The target is a response regulator from Flavobacterium.

Target sequence: MMNTEKLNVILIGDNIETQIVFKNALSKLGKLCQIGDYFSIDKAVANPGKFSLENPHIIFLDTNKNATDCSNDVKKIRDWEPFKKCSLVVYDSNSQLRDTAAIFSEGADVFINKPYDFPRLKKVIGNILSTDWNVNRSNVNRINYFL

Starting binder sequence: DLDYQVDIEVEDKDGNVEVEIDVKPLDSEYDGKDIKVKVRKLNDNIIVVELKYKDKDGDEWDIKFAFRLAN

Predicted complex (target, then binder):
């Protein structure tokens, strides 16, 4: 069996502590990951490197912004073709985002509120990775058929 | 499976159906670690599933998933 599936993961955010927590959680899950770590969307777009050349499987966007600014960030991500089909997880480390309707309308797939605890964050990330999002990203409706 | 109590509530708010599922572990070690799942329609094309989980330290997790309806 040929298994070439490395999970291409992009982390975007300007909170160094959060980025370290995510990288540590990813490294400890045992899943083979290629991780691109960027302080902003603009830097991720400007520095595609090998991580973005294969279209990422998952983007984790750390936001500490209000709903309007976060929604604009999601739109900016989805307007760039290499990021259009990946799973987009929005993570609100400050628990300030009250209304998530706009980010889902603009293309976010998952929203996570307030995981400051490494064991819980590791567990949540593991569950997300175990869902096989890259197989189902273009058709989130697969779960709709089970509902 | 036998370790959980599941309560399901369905509510229709002016054509917007919400389903709430409360999963309570019966094991005393997991007392207070209820899992709440709420399913609601965000708009004509998107269903949001909300998972609320309170861990043993009292911290509350709120995770939401968007599922897009096929046409």
């Amino acid at each position: 069996m040929m298994n070439t599936e490395k999970l291409n993961v992009i982390l975007i955010g300007d909170n160094i502590e959060t980025q370290i927590v995510f990288k540590n959680a990813l490294s400890k899950l045992g899943k083979l990951c290629q991780i691109g770590d960027y302080f902003s969307i603009d830097k991720a777009v400007a520095n595609p490197g090998k991580f973005s050349l294969e279209n990422p499987h998952i983007i984790f966007l750390d936001t500490n912004k209000n709903a309007t600014d976060c929604s604009n960030d999601v739109k900016k991500i989805r307007d760039w073709e290499p990021f259009k089909k990946c799973s987009l997880v929005v993570y609100d480390s400050n628990s300030q985002l009250r209304d998530t309707a706009a980010i889902f309308s603009e293309g976010a797939d998952v929203f996570i509120n307030k995981p400051y605890d490494f064991p819980r964050l590791k567990k949540v990330i593991g569950n997300i990775l175990s869902t096989d999002w890259n197989v189902n990203r273009s058709n989130v409706n697969r779960i709709n058929y089970f509902l | 499976d036998l370790d959980y109590q599941v309560d399901i509530e369905v509510e229709d708010k002016d054509g917007n159906v919400e389903v709430e599922i409360d999963v309570k572990p019966l094991d005393s070690e997991y007392d207070g670690k209820d899992i709440k799942v709420k399913v609601r329609k965000l708009n004509d094309n998107i269903i949001v599933v909300e998972l609320k989980y309170k861990d043993k330290d009292g911290d509350e997790w709120d995770i939401k998933f968007a599922f897009r309806l096929a046409n």

All structures and binding outcomes here are computational predictions, and none comes from an assay.

## Step 1

In the binder, Leu42 rests against target Ala101, and Asp62 forms a backbone hydrogen bond with target Asn113. Are p.Leu42Thr and p.Asp62Tyr together likely to strengthen binding?

Result: No, they probably weaken it. The variant has no reliable placement on the target, leaving the cause unclear.

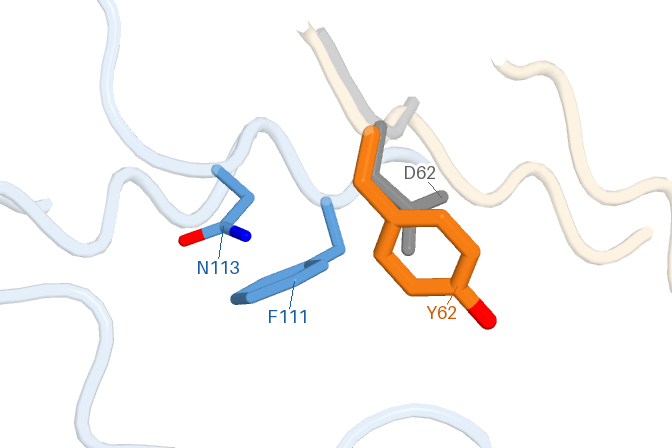
Binder p.Asp62Tyr, overlaid on the earlier pose near target Phe111 and Asn113, with the old side chain gray, the new one orange and target residues blue. Throughout, dashed lines are the polar contacts of just the one model drawn; the description keeps to bonds found in a majority of the models.

## Step 2

Binder Ile47 has no stable target contact, Val48 meets target Phe104, Phe67 meets target Val140 and Ile143, and Arg68 forms a salt bridge with target Asp109. Do p.Ile47Thr, p.Val48Pro, p.Phe67Tyr and p.Arg68Tyr give a tighter or looser binder than the best design so far?

Result: Looser, as predicted, with no dependable pose. Proline may disrupt its strand, and tyrosine cannot replace arginine's charge.

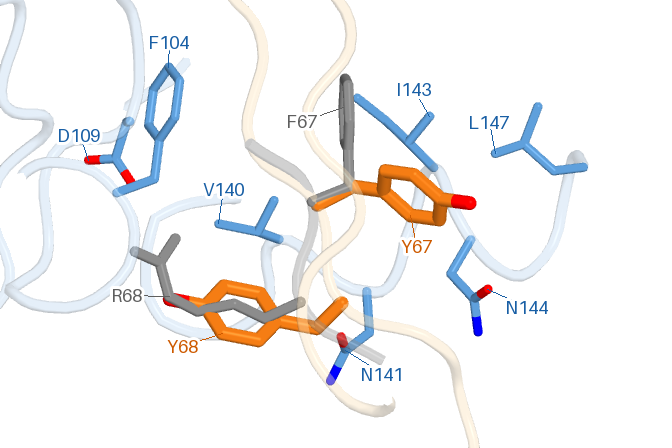
Binder p.Phe67Tyr and p.Arg68Tyr, overlaid on the earlier pose near target Asp109, Val140 and Ile143.

## Step 3

Binder Leu2 has no lasting target contact. Binder Asp59 forms a salt bridge with target Arg120 but sits near the like-charged target Asp117. With p.Leu2Asn and p.Asp59Asn, is binding increased, decreased or unchanged?

Result: Predicted binding is greatly increased, and both mutations carry forward. The pose shifts. Asn2 meets target Lys123, Phe146 and Leu147, while Asn59 hydrogen-bonds to target Asp117. Binder Asp3 and Tyr4 gain backbone bonds with target Leu147. Relieved repulsion and added strand pairing could both contribute.

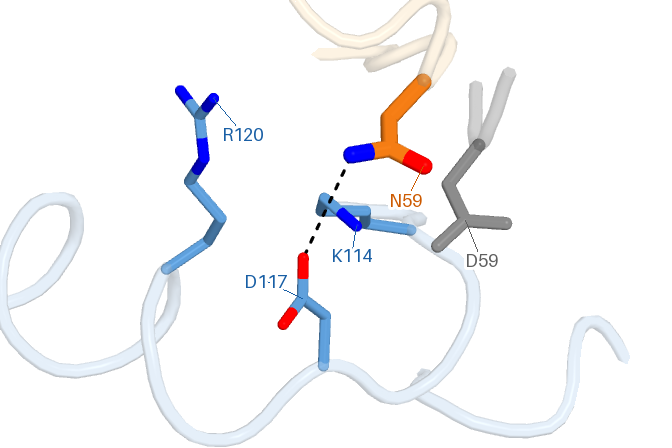
Binder p.Asp59Asn with target Lys114, Asp117 and Arg120.

## Step 4

Binder Val6 pairs backbones with target Tyr145, and Asp7 forms a salt bridge with target Arg142. Binder Ile63 and Phe65 lie against a hydrophobic patch including target Val110, Ile112 and Tyr145. What is the outcome of p.Val6Arg, p.Asp7Thr, p.Ile63Thr and p.Phe65Ile?

Result: A large predicted reduction, without a credible pose. Smaller side chains may underfill the patch, and the salt bridge loses its acid.

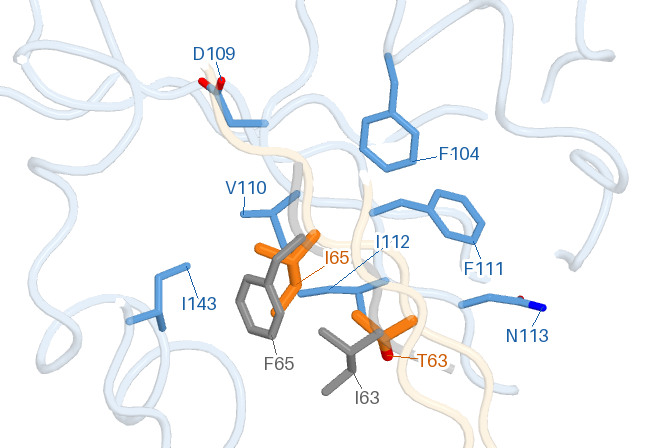
Binder p.Phe65Ile and p.Ile63Thr, overlaid on the earlier pose near target Val110 and Ile112.

## Step 5

Binder Asp3 bonds to target Leu147 through the backbone, and binder Leu51 grazes target Tyr145. Would skipping the variant with p.Asp3Ala and p.Leu51Gln mean missing a better binder?

Result: No, predicted binding declines sharply. Gln51 reaches target Phe146 and Leu147, but the pose moves and binder positions 3 and 4 lose their backbone bonds to Leu147. The new contacts apparently cannot replace that pairing.

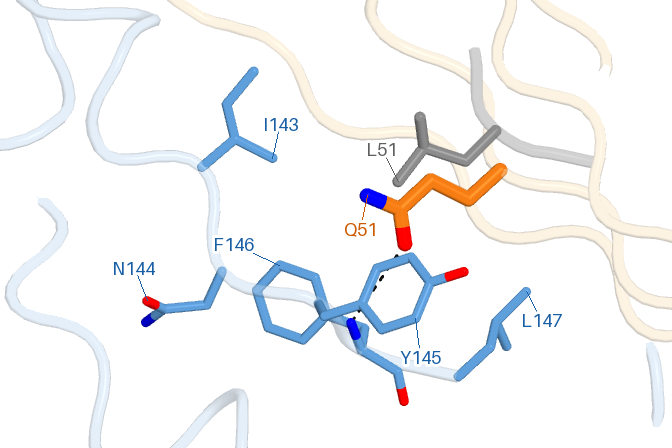
Binder p.Leu51Gln with target Tyr145, Phe146 and Leu147.

## Step 6

Binder Leu42 touches target Ala101, and binder Ile63 sits against target Ile112 and Tyr145. Are p.Leu42Ile and p.Ile63Lys likely to strengthen binding?

Result: No, they probably weaken it greatly, and no clear pose emerges. Burying lysine's charge among hydrophobic residues is a plausible cost, though the mutations are not separated.

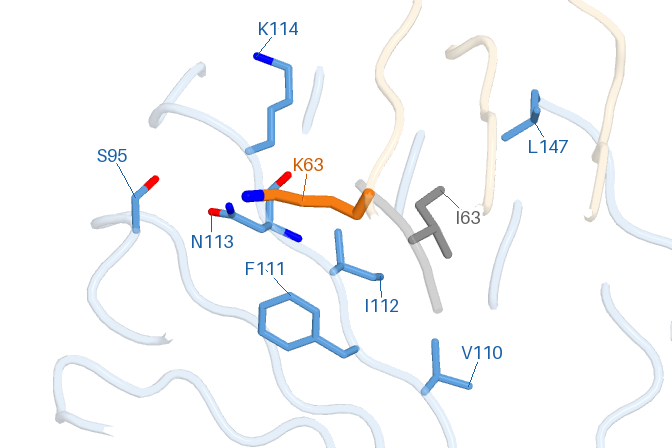
Binder p.Ile63Lys, overlaid on the earlier pose near target Val110 and Ile112.

## Step 7

Binder Leu26 contacts target Phe146, and Phe67 contacts target Asn141 and Ile143. Binder Leu51 and Glu60 only brush the target. Do p.Leu26Ala, p.Leu51Phe, p.Glu60Tyr and p.Phe67Trp give a tighter or looser binder?

Result: Much looser in the prediction, with the placement uncertain. The bulkier aromatics may crowd their surroundings, while alanine offers Phe146 less surface.

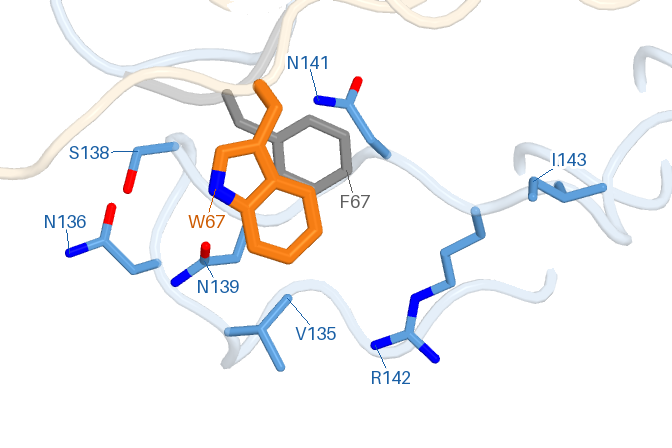
Binder p.Phe67Trp with target Asn141, Arg142 and Ile143.

## Step 8

Binder Tyr4 pairs with target Leu147, while binder Gln5, Asn59 and Lys64 hydrogen-bond to target Asn144, Asp117 and Thr100, respectively. With p.Tyr4Phe, p.Gln5Arg, p.Asn59Asp and p.Lys64Phe, is binding increased, decreased or unchanged?

Result: Predicted binding is greatly decreased. The pose shifts, and Phe4 and Arg5 make no stable contact. Phe64 stays against target Phe104 and Phe111. Asp59 forms salt bridges with target Lys114 and Arg120 but again faces Asp117. That repulsion and the detached first strand may explain the loss.

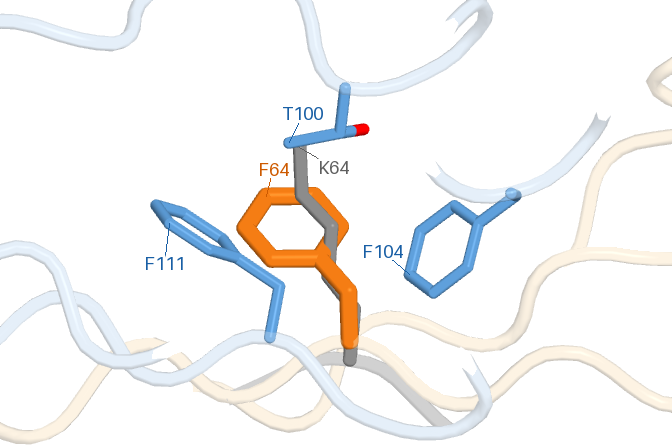
Binder p.Lys64Phe with target Thr100, Phe104 and Phe111.

## Step 9

Binder Asn2 meets target Lys123, Phe146 and Leu147. Binder Ile8 and Asp62 pair backbones with target Ile143 and Asn113, respectively, and binder Phe67 also covers Ile143. What is the outcome of p.Asn2Ser, p.Ile8Val, p.Asp62Pro and p.Phe67Asn?

Result: A large computed reduction, with no trustworthy pose. Proline lacks the backbone NH used in strand pairing, and asparagine is a poor substitute for a hydrophobic ring; either could matter.

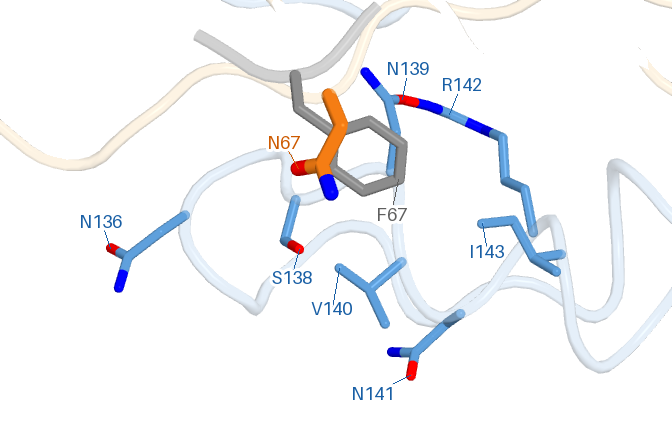
Binder p.Phe67Asn with target Asn141, Arg142 and Ile143.

## Step 10

Binder Leu51 skims target Tyr145, while binder Trp61 spreads across target Ile112, Lys114, Arg120 and Val124. Would discarding the variant with p.Leu51Ile and p.Trp61Asn forfeit a better binder?

Result: No, expected binding falls steeply, and the model finds no convincing pose. Small, polar asparagine probably cannot cover what tryptophan does, although the isoleucine may contribute.

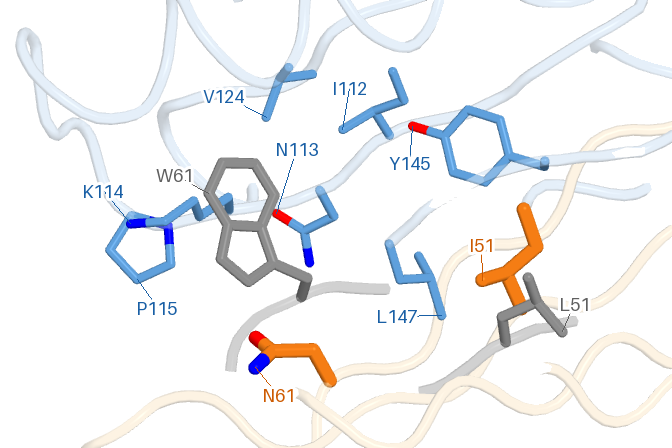
Binder p.Trp61Asn and p.Leu51Ile, overlaid on the earlier pose near target Ile112, Val124 and Tyr145.

## Step 11

Binder Ile46 and Glu60 make only glancing contacts, and Asp62 pairs with target Asn113. Binder Arg68 bonds to target Asp109 and the backbone of target Phe104 and Ala108. Are p.Ile46Leu, p.Glu60Ser, p.Asp62Ser and p.Arg68Tyr likely to strengthen binding?

Result: No, they probably weaken it severely, leaving the pose unresolved. As in step 2, losing arginine's polar network is a suspect.

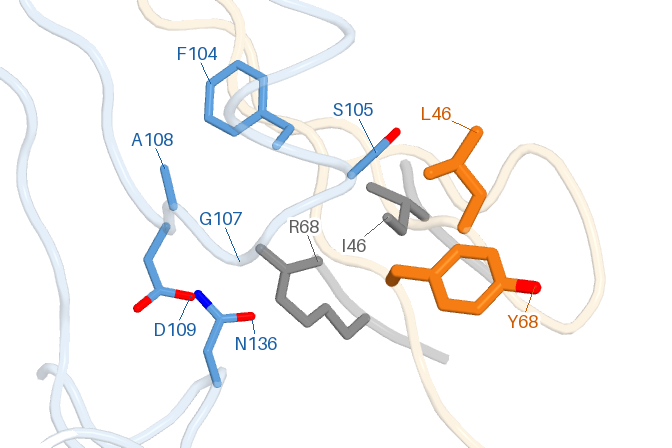
Binder p.Arg68Tyr and p.Ile46Leu, overlaid on the earlier pose near target Phe104, Ala108 and Asp109.

## Step 12

Binder Tyr4 leans on target Leu147 and bonds to its backbone; binder Asp12 has no regular partner. Do p.Tyr4Phe and p.Asp12Lys give a tighter or looser binder than the best design so far?

Result: Tighter, by prediction, and both carry forward. Phe4 keeps tyrosine's contacts, and Lys12 brushes target Asn139. Binder Asn2 gains a hydrogen bond to target Asn127, while binder Asp62 loses its bond to Asn113. These contacts do not clearly explain the gain, but Phe4 alone seems unlikely to account for step 8.

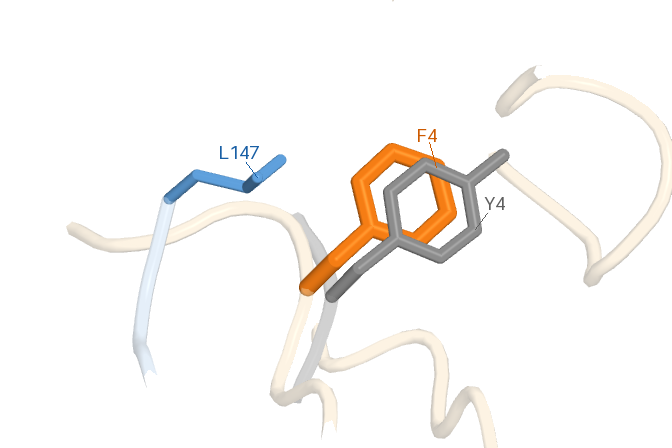
Binder p.Tyr4Phe with target Leu147.

## Step 13

Binder Ile21 and Ala70 have no persistent target contacts, and Asp62 now only grazes the target. Binder Lys64 hydrogen-bonds to target Thr100 and lies along target Phe104 and Phe111. With p.Ile21Val, p.Asp62Ser, p.Lys64Phe and p.Ala70Pro, is binding increased, decreased or unchanged?

Result: Predicted binding is increased, and all four carry forward. Ser62 restores the backbone bond to target Asn113, and binder Arg40 gains a salt bridge with target Asp99. Val21 and Pro70 form no steady contacts. Phe64 gives up the Thr100 bond but may suit its aromatic neighbours. Ser62 and Phe64 each appeared in a losing variant, so any benefit depends on context.

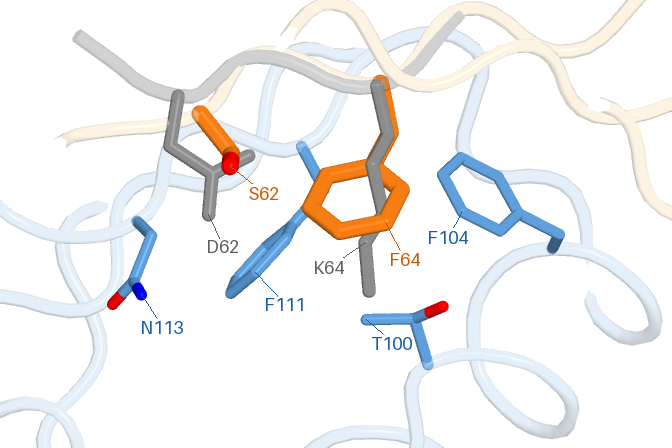
Binder p.Lys64Phe and p.Asp62Ser with target Phe104, Phe111 and Asn113.

## Step 14

Binder Ile63 nestles among target Val110, Ile112, Ile128 and Tyr145, while binder Leu69 lightly touches target Asn141. What is the outcome of p.Ile63Lys and p.Leu69Trp?

Result: A large predicted reduction, with no reliable pose. Lysine at 63 fares badly beside a different mutation from that in step 6, strengthening the inference that this site disfavors charge.

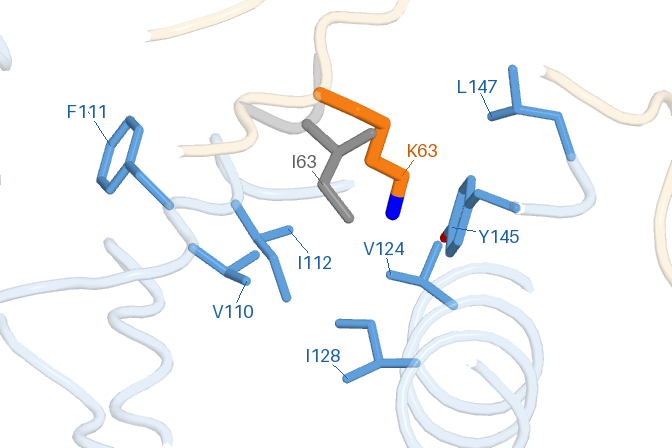
Binder p.Ile63Lys, overlaid on the earlier pose near target Val110, Ile112, Ile128 and Tyr145.

## Step 15

Binder Ser62 pairs with target Asn113, and Leu69 skims target Asn141. Binder Phe65 contacts target Val110, Trp133, Ile143 and Tyr145, and Phe67 covers target Asn141 through Ile143. Would passing over p.Ser62Phe, p.Phe65Leu, p.Phe67Leu and p.Leu69Lys mean missing a better binder?

Result: No, modelled binding drops sharply. Phe62 keeps the backbone bond and reaches target Leu97, but Leu65 loses Ile143, Leu67 only grazes it, and Lys69 has no steady partner. Leucines may be too small to cover this surface.

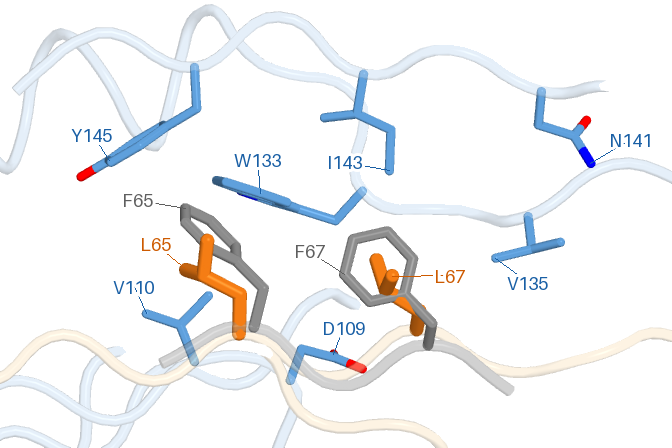
Binder p.Phe65Leu and p.Phe67Leu with target Val110, Trp133, Ile143 and Tyr145.

## Step 16

Binder Glu9 brushes target Asn141 and Arg142, Glu11 has no stable contact, and Val48 meets target Phe104. Binder Arg68 holds target Asp109 and nearby backbone. Are p.Glu9Asp, p.Glu11Gln, p.Val48Asn and p.Arg68Asn likely to strengthen binding?

Result: No, they probably weaken it greatly. Asp9 meets Arg142, Gln11 stays free, and Asn48 still touches Phe104. Asn68 loses the salt bridge and hydrogen bonds, a likely cost of its shorter, neutral side chain.

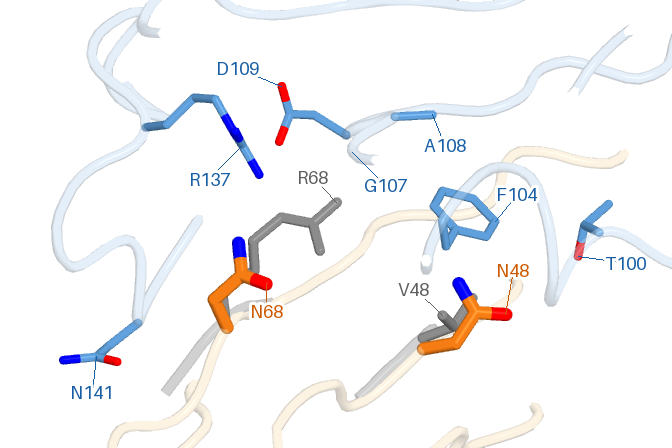
Binder p.Arg68Asn and p.Val48Asn with target Phe104, Ala108 and Asp109.

## Step 17

Binder Gln5 hydrogen-bonds to target Asn144, and Lys12 now lacks a steady partner. Binder Leu26 contacts target Phe146, and Phe64 meets target Phe104 and Phe111. Do p.Gln5Lys, p.Lys12Glu, p.Leu26Lys and p.Phe64Lys give a tighter or looser binder?

Result: Predicted to be much looser. Lys64 regains the bond to target Thr100, and Glu12 stays free. However, Lys5 loses Asn144, Lys26 leaves Phe146, and binder Asn2 loses target Asn127 and Leu147. A poorer hold on the target's C-terminal strand may be responsible.

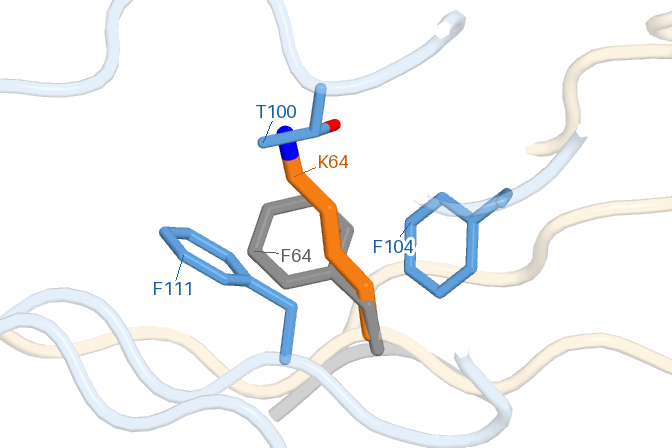
Binder p.Phe64Lys with target Thr100, Phe104 and Phe111.

## What the predictions favor

The best design overall comes from step 13 and includes the mutations from steps 3 and 12. It is predicted to bind far better than the start, with a confidently modelled interface.

Final binder sequence: DNDFQVDIEVEKKDGNVEVEVDVKPLDSEYDGKDIKVKVRKLNDNIIVVELKYKDKDGNEWSIFFAFRLPN

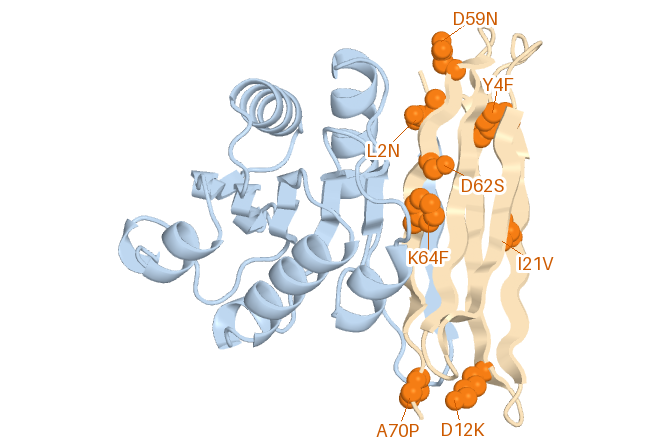
The final complex, with the target pale blue, the binder pale orange and side chains that differ from the start as orange spheres.

The predictions favor a binder that pairs backbones with both of these target segments: Asn141 to Leu147, through binder residues 3 to 10, and Asp109 to Asn113, through binder residues 62 to 66.

They favor large hydrophobic side chains alongside that pairing. Binder Trp61 covers target Arg120 and Val124, Ile63 fills the site around target Val110, Ile112 and Ile128, and Phe65 and Phe67 cover target Ile143. Binder Phe64 faces target Phe104 and Phe111, and Leu26 meets target Phe146.

Among polar residues, the favored binder has Arg68 at target Asp109, Gln5 at target Asn144, Asn2 at target Asn127, and neutral Asn59 in place of an acid near target Asp117.

Because mutations always come in groups, individual preferences remain inferences. The predictions argue against proline at strand positions 48 and 62, polar or charged residues at 61 and 63, smaller residues at 65, replacing Phe67 or Arg68, and changes that peel the binder's first strand away from target Leu147.